An arginine on a helix near the C-terminus of the target, a serine protease from Chloroflexota (possibly one domain of it), marks one edge of the binding site. Beside it lies a largely nonpolar surface of strands and loops, which a 78-residue helical minibinder covers. Every structure and binding outcome here comes from prediction, and none has been measured.

Target: MPNIIERVNRDMDRVIERVWESLVQIRNGFGAGAGTVWHPAGLIITNAHVLGAHGLTVTLRDGRTFPARVLAADRARDVAAIAVEASGLPTITLGDSRRLEPGQWVTAVGHPWGVTGAATAGIITGAGVALPEAPGLGREWIATDLHLRPGHSGGPLVDSEGRLVGINTIMAGPNVGLAIPAHVIVAFLQQALGSRAGVAPGSRAA

Starting binder: SDEEELRRLLEERRGEPSFLAGAARDFLEDGEPSPAEKRAFVRYLRAARDGSDEERRRSRAEAVDAVVRIAERRRRRR

That arginine is the target's R196, which faces the binder's helix 2. Helix 4 runs past the target's R69, L71 and E85. Each mutant is made from the baseline, the best design so far, and compared with it.

The first mutant is S18N, at a binder loop serine that only grazes the target's H39. It is predicted to diminish binding and is dropped. No reliable bound structure emerges, and so faint an original contact does little to explain why.

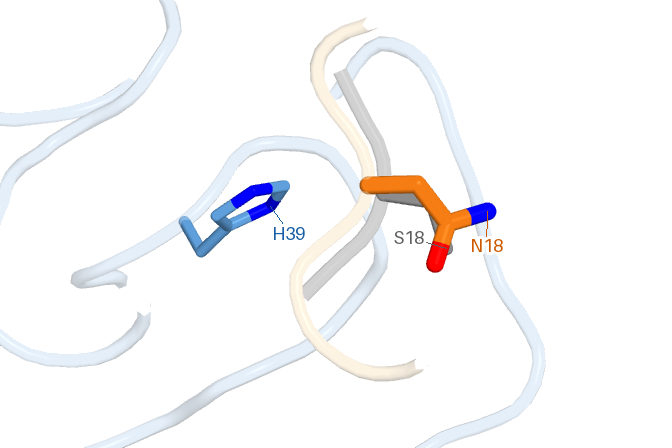
S18N near the target's H39, with the old side chain gray, the new one orange and target residues blue. Only one of the repeated predictions is pictured each time, with dashes for its possible hydrogen bonds; some don't hold up in repeat predictions, and the text doesn't count them.

R60E replaces a helix 4 arginine that hydrogen-bonds to the backbone of the target's A41 and V84 and rests against E85. The modelled interaction gets much weaker, and the baseline stays. The binder cannot be placed with confidence. Glutamate cannot donate hydrogen bonds to backbone carbonyls, and it would probably repel E85.

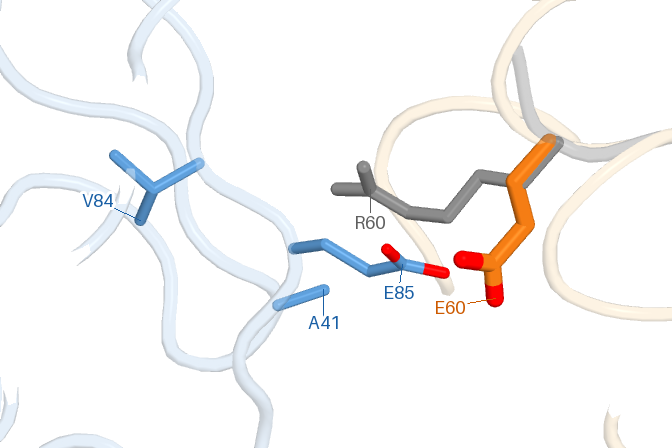
R60E laid onto the earlier design's pose, with the target's A41, V84 and E85.

R60N puts a neutral amide at the same backbone-binding position. Predicted affinity again decreases sharply, with no dependable pose, and R60 stays. Repulsion alone therefore cannot account for both results. The site probably needs arginine's reach, its positive charge or both.

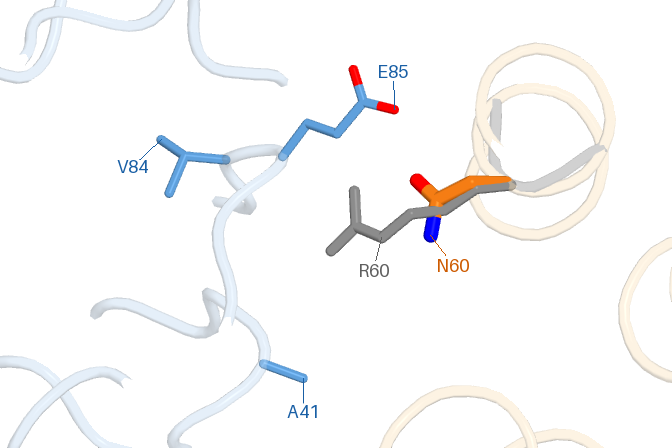
R60N laid onto the earlier design's pose, with the target's A41, V84 and E85.

P17D changes a binder loop proline that brushes the target's H39 and A41. This mutant is superior by the score and becomes the baseline. The aspartate only skims H39, so the contacts offer no clear reason, though the loop may benefit from being freed of proline's ring.

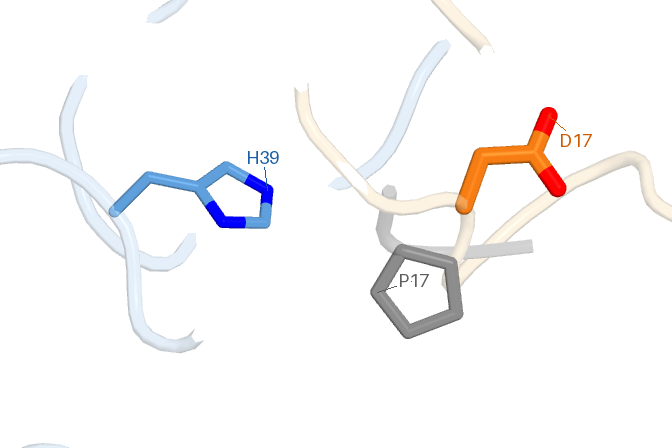
P17D beside the target's H39.

V68A trims a helix 4 valine that sits against the target's L71. It is predicted to boost binding and is carried forward. Alanine still touches L71, while the binder's V64 gains contact with the target's A83 and its V67 with L71. The smaller side chain probably lets the helix settle closer.

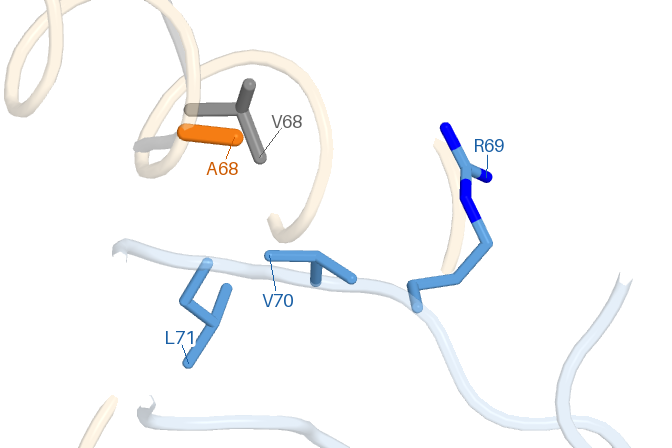
V68A facing the target's R69, V70 and L71.

A68V+R74D restores that valine opposite the target's L71 and replaces a binder arginine that hydrogen-bonds to the backbone of the target's Q191. The pair is predicted to be very damaging and is discarded. No trustworthy pose remains. Valine was compatible with a pose earlier, which casts suspicion on R74D, although that mutation is not tested alone.

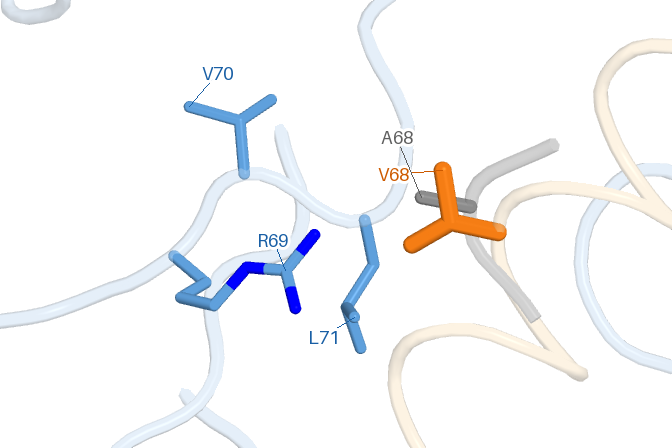
A68V, from A68V+R74D, with the target's R69, V70 and L71.

In R25W+A61R, the binder's R25 starts out against the target's R196, while A61 has no steady partner. The modelled interaction gets stronger, and both mutations join the baseline. W25 lies against R196, and R61 forms a salt bridge with the target's E85. Swapping a like charge for an aromatic ring and adding an ion pair are both plausible gains, but their shares cannot be separated.

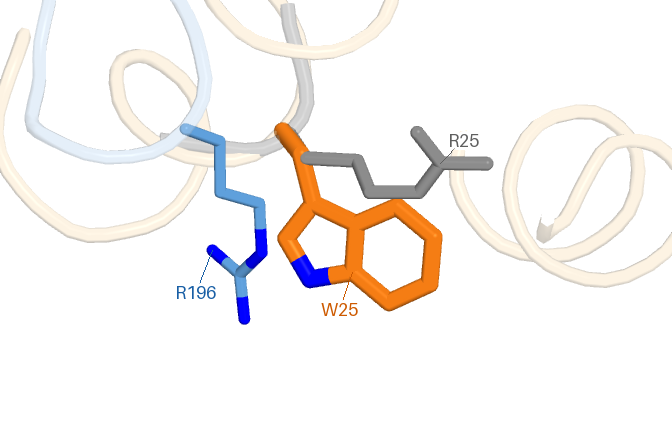
R25W, from R25W+A61R, beside the target's R196.

S18N returns on this baseline, where the serine still just reaches the target's H39. Predicted affinity is essentially unchanged, and the mutation is not kept. Asparagine makes the same glancing contact, and the binder's D17 now rests on H39. The contrast with the first attempt suggests that a mutation's effect depends on the surrounding design.

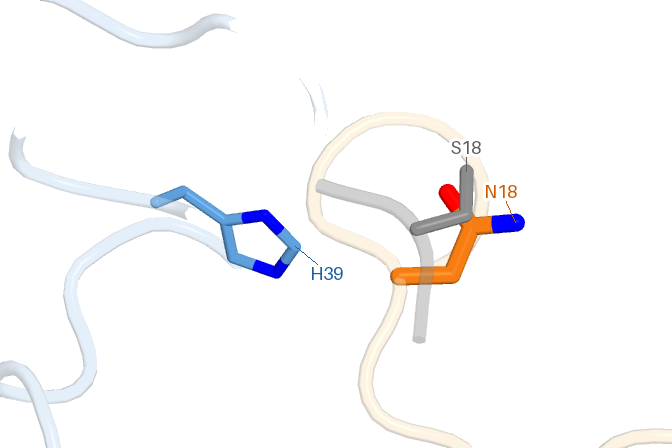
S18N on the current baseline, near the target's H39.

D50G alters a helix 3 aspartate with no lasting target contact. It is predicted to be tolerated, with no real gain, so D50 stays. Glycine finds no partner either, which fits a position away from the interface, although the binder's R78 loses its contact with the target's Q191.

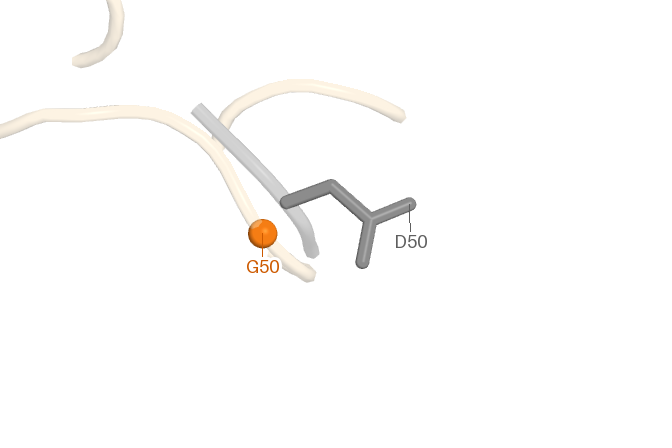
D50G, with no target residue close enough to be drawn.

D26S+P33L changes a helix 2 aspartate and a loop proline that has no steady target contact. The binder's D26 touches the target's G194 and R196, hydrogen-bonds to the backbone of S195 and R196, and forms a salt bridge with R196. The pair is predicted to be advantageous and is adopted. Serine keeps the G194 contact and the backbone bonds without the salt bridge, L33 stays clear of the target, and the binder's F19 leaves the target's A197. The backbone bonds may matter more here than charge, but neither mutation can be credited alone.

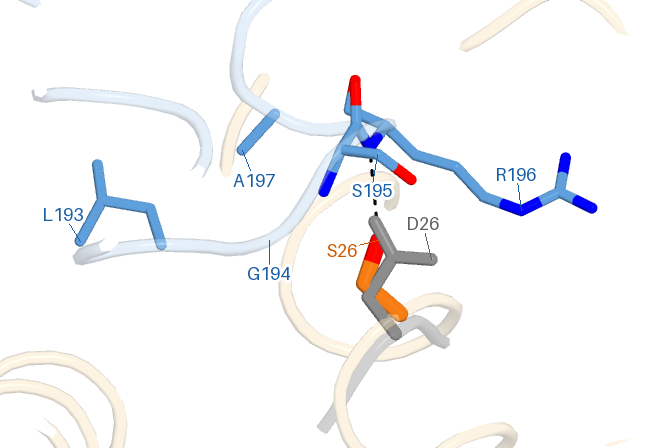
D26S, from D26S+P33L, with the target's L193, G194, S195, R196 and A197.

Next is D17N+V64F. By now the binder's D17 forms a salt bridge with the target's R204, and V64 nestles against R69 and A83. Predicted affinity decreases greatly, and the baseline holds. N17 hydrogen-bonds to H39 instead, and F64 adds contact with L71. However, the binder's R60 loses its bond to V84 and R61 its bridge to E85. The ring may wedge helix 4 out of position, and the lost charge at 17 may add to the cost.

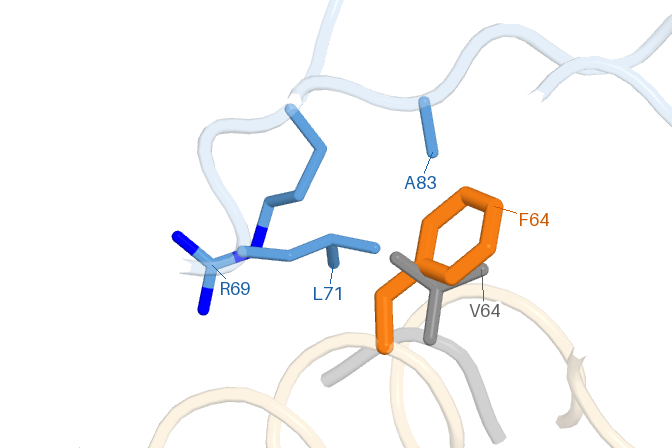
V64F, from D17N+V64F, with the target's R69, L71 and A83.

A71L enlarges a helix 4 alanine that meets the target's A192. The mutant is inferior by the score and is set aside. The new leucine touches both A192 and the target's own L71, and the binder's R74 gains a bond to the A192 backbone. Meanwhile the binder's S26 loses its hold on G194, S195 and R196. Extra bulk seems to shift the binder, trading away contacts on helix 2.

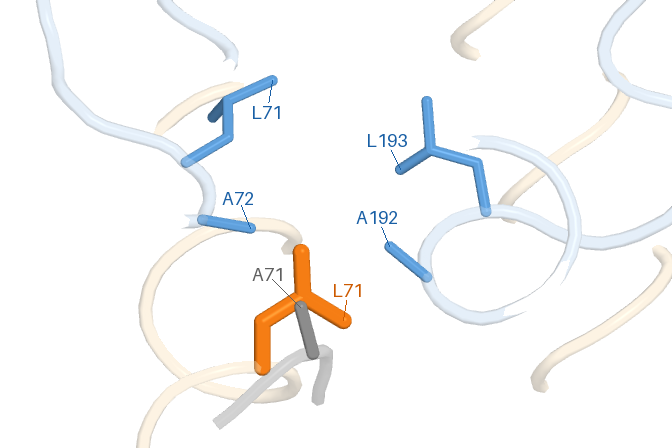
A71L among the target's L71, A72, A192 and L193.

E29W+R78T replaces a binder glutamate that forms a salt bridge with the target's R196, along with the terminal arginine, which scarcely reaches Q191. The modelled interaction gets weaker, so neither is kept. W29 leans on R196, and T78 remains marginal. The lost ion pair is the likelier cause, though the two mutations are not separated.

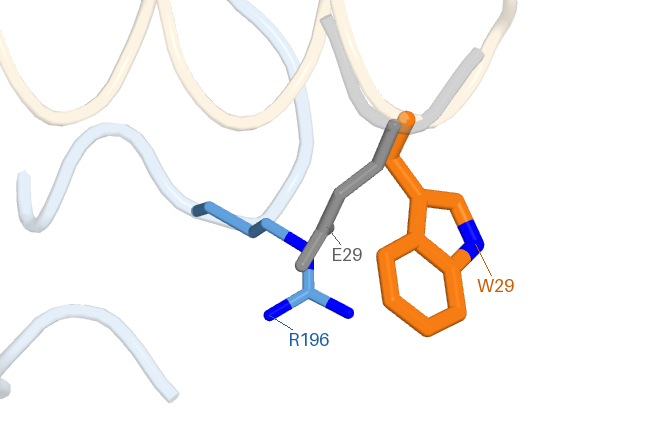
E29W, from E29W+R78T, beside the target's R196.

D17Q+D65W changes the binder aspartates that pair with the target's R204 and R69, respectively. It is predicted to diminish binding and is dropped. Q17 only brushes H39 and R204, while W65 rests on R69. Neutral side chains apparently do not make up for the lost salt bridges, although either mutation could dominate.

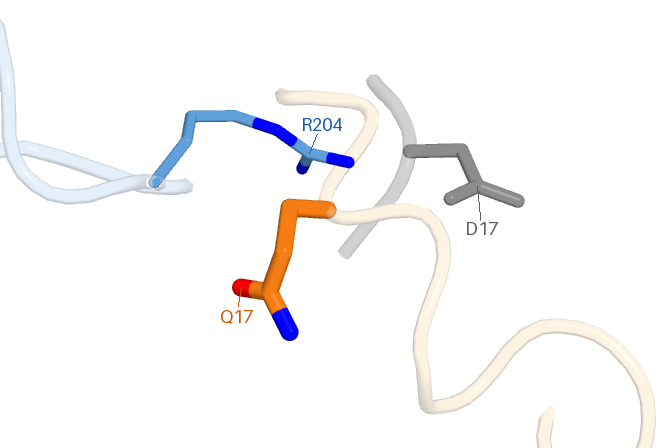
D17Q, from D17Q+D65W, near the target's R204.

F19W+A71P alters the binder phenylalanine seated on the target's H39, A41, G42 and L43, together with the alanine against A192. Predicted affinity decreases, and the baseline is retained. W19 leaves G42 but reaches the target's L71, A83 and L193 and bonds to the A41 backbone, while P71 hardly meets the target. Proline may distort helix 4 and mask any benefit from tryptophan, or the larger ring may itself fit less well.

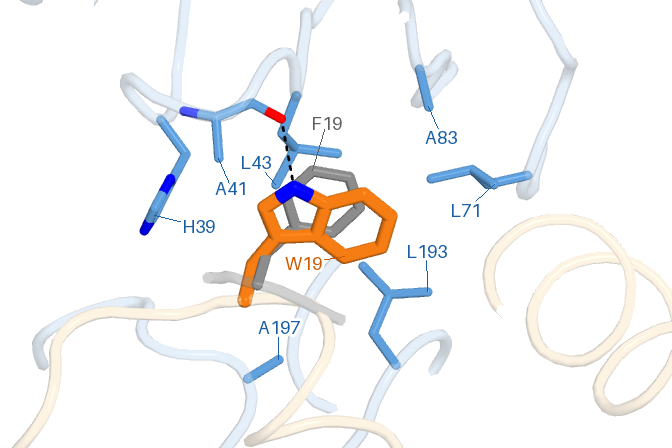
F19W, from F19W+A71P, with the target's H39, A41, L43, L71, A83, L193 and A197.

F19P+W25L changes the same phenylalanine and the binder tryptophan lying on the target's R196. By the score it is far inferior, and it is discarded. P19 keeps H39 and A41 but loses G42 and L43, while L25 still meets R196. The binder's R60 also loses its bond to A41, and R61 its bridge to E85. Removing both rings probably leaves the surface poorly filled, and proline may disturb helix 2.

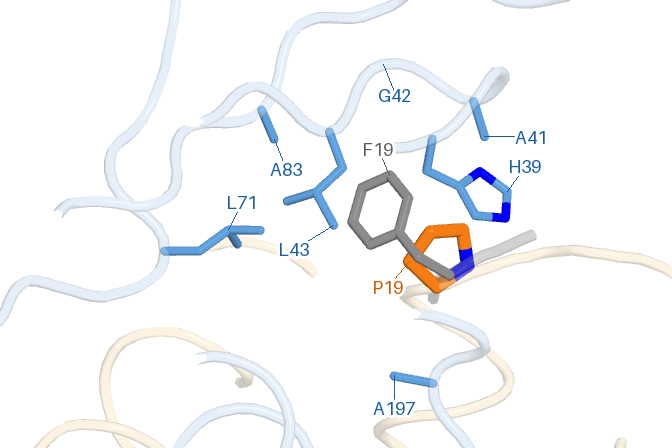
F19P, from F19P+W25L, with the target's H39, A41, G42, L43, L71, A83 and A197.

W25R+A68W mutates the binder residues resting on the target's R196 and L71. The combination is predicted to be severely damaging and is not kept. R25 puts a positive charge back against R196, W68 spreads over the target's V70, L71 and A72, and the binder's R61 ends up near the like-charged R69. Crowding at 68 would fit the earlier preference for alanine over valine, but repulsion at 25 may contribute too.

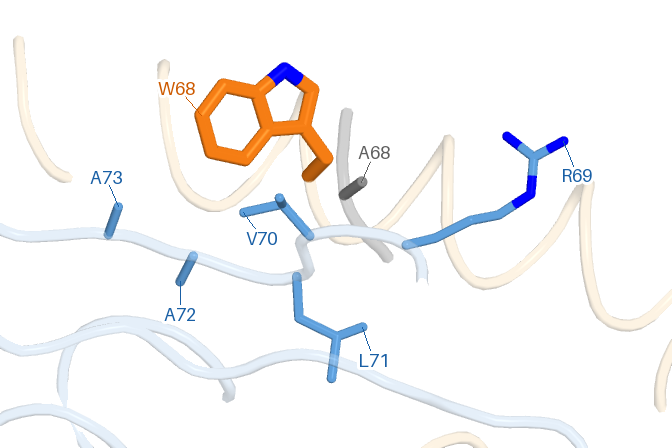
A68W, from W25R+A68W, with the target's R69, V70, L71, A72 and A73.

The best design overall carries P17D+R25W+D26S+P33L+A61R+V68A. Its modelled interaction is far stronger than that of the starting binder, and its interface is predicted with confidence.

Final binder: SDEEELRRLLEERRGEDSFLAGAAWSFLEDGELSPAEKRAFVRYLRAARDGSDEERRRSRREAVDAVARIAERRRRRR

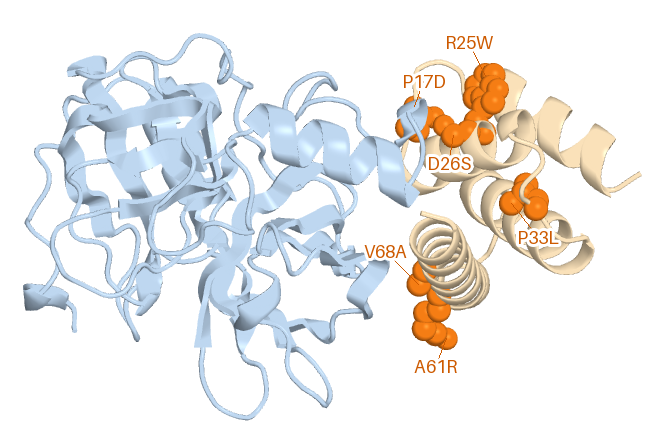
The final complex, with the target pale blue, the binder pale orange and side chains that differ from the start as orange spheres.

The predictions favor a close fit across the target's nonpolar surface. That means phenylalanine at binder position 19 over H39, A41, G42 and L43, with A23 and F27 against L193. Helix 4 does best with compact side chains: valine at 64 and alanine at 68 and 71, facing the target's A83, L71 and A192. Exposed target backbone is met by hydrogen-bonding side chains, most clearly the binder's R60 at A41 and V84, and also R74 at Q191 and S26 at S195 and R196.

Around the rim, the predictions favor complementary charges, with the binder's D17, E29 and D65 opposite the target's R204, R196 and R69, and R61 opposite E85. An aromatic ring at 25 also seems to suit R196. Much of this evidence comes from paired mutations, so it is less certain for any single position. The changes to avoid are replacing R60 or R74, neutralizing the rim's acidic residues, putting a positive charge beside R196, placing proline at 19 or 71, and adding bulk at 64, 68 or 71, where extra contacts come with weaker predicted binding.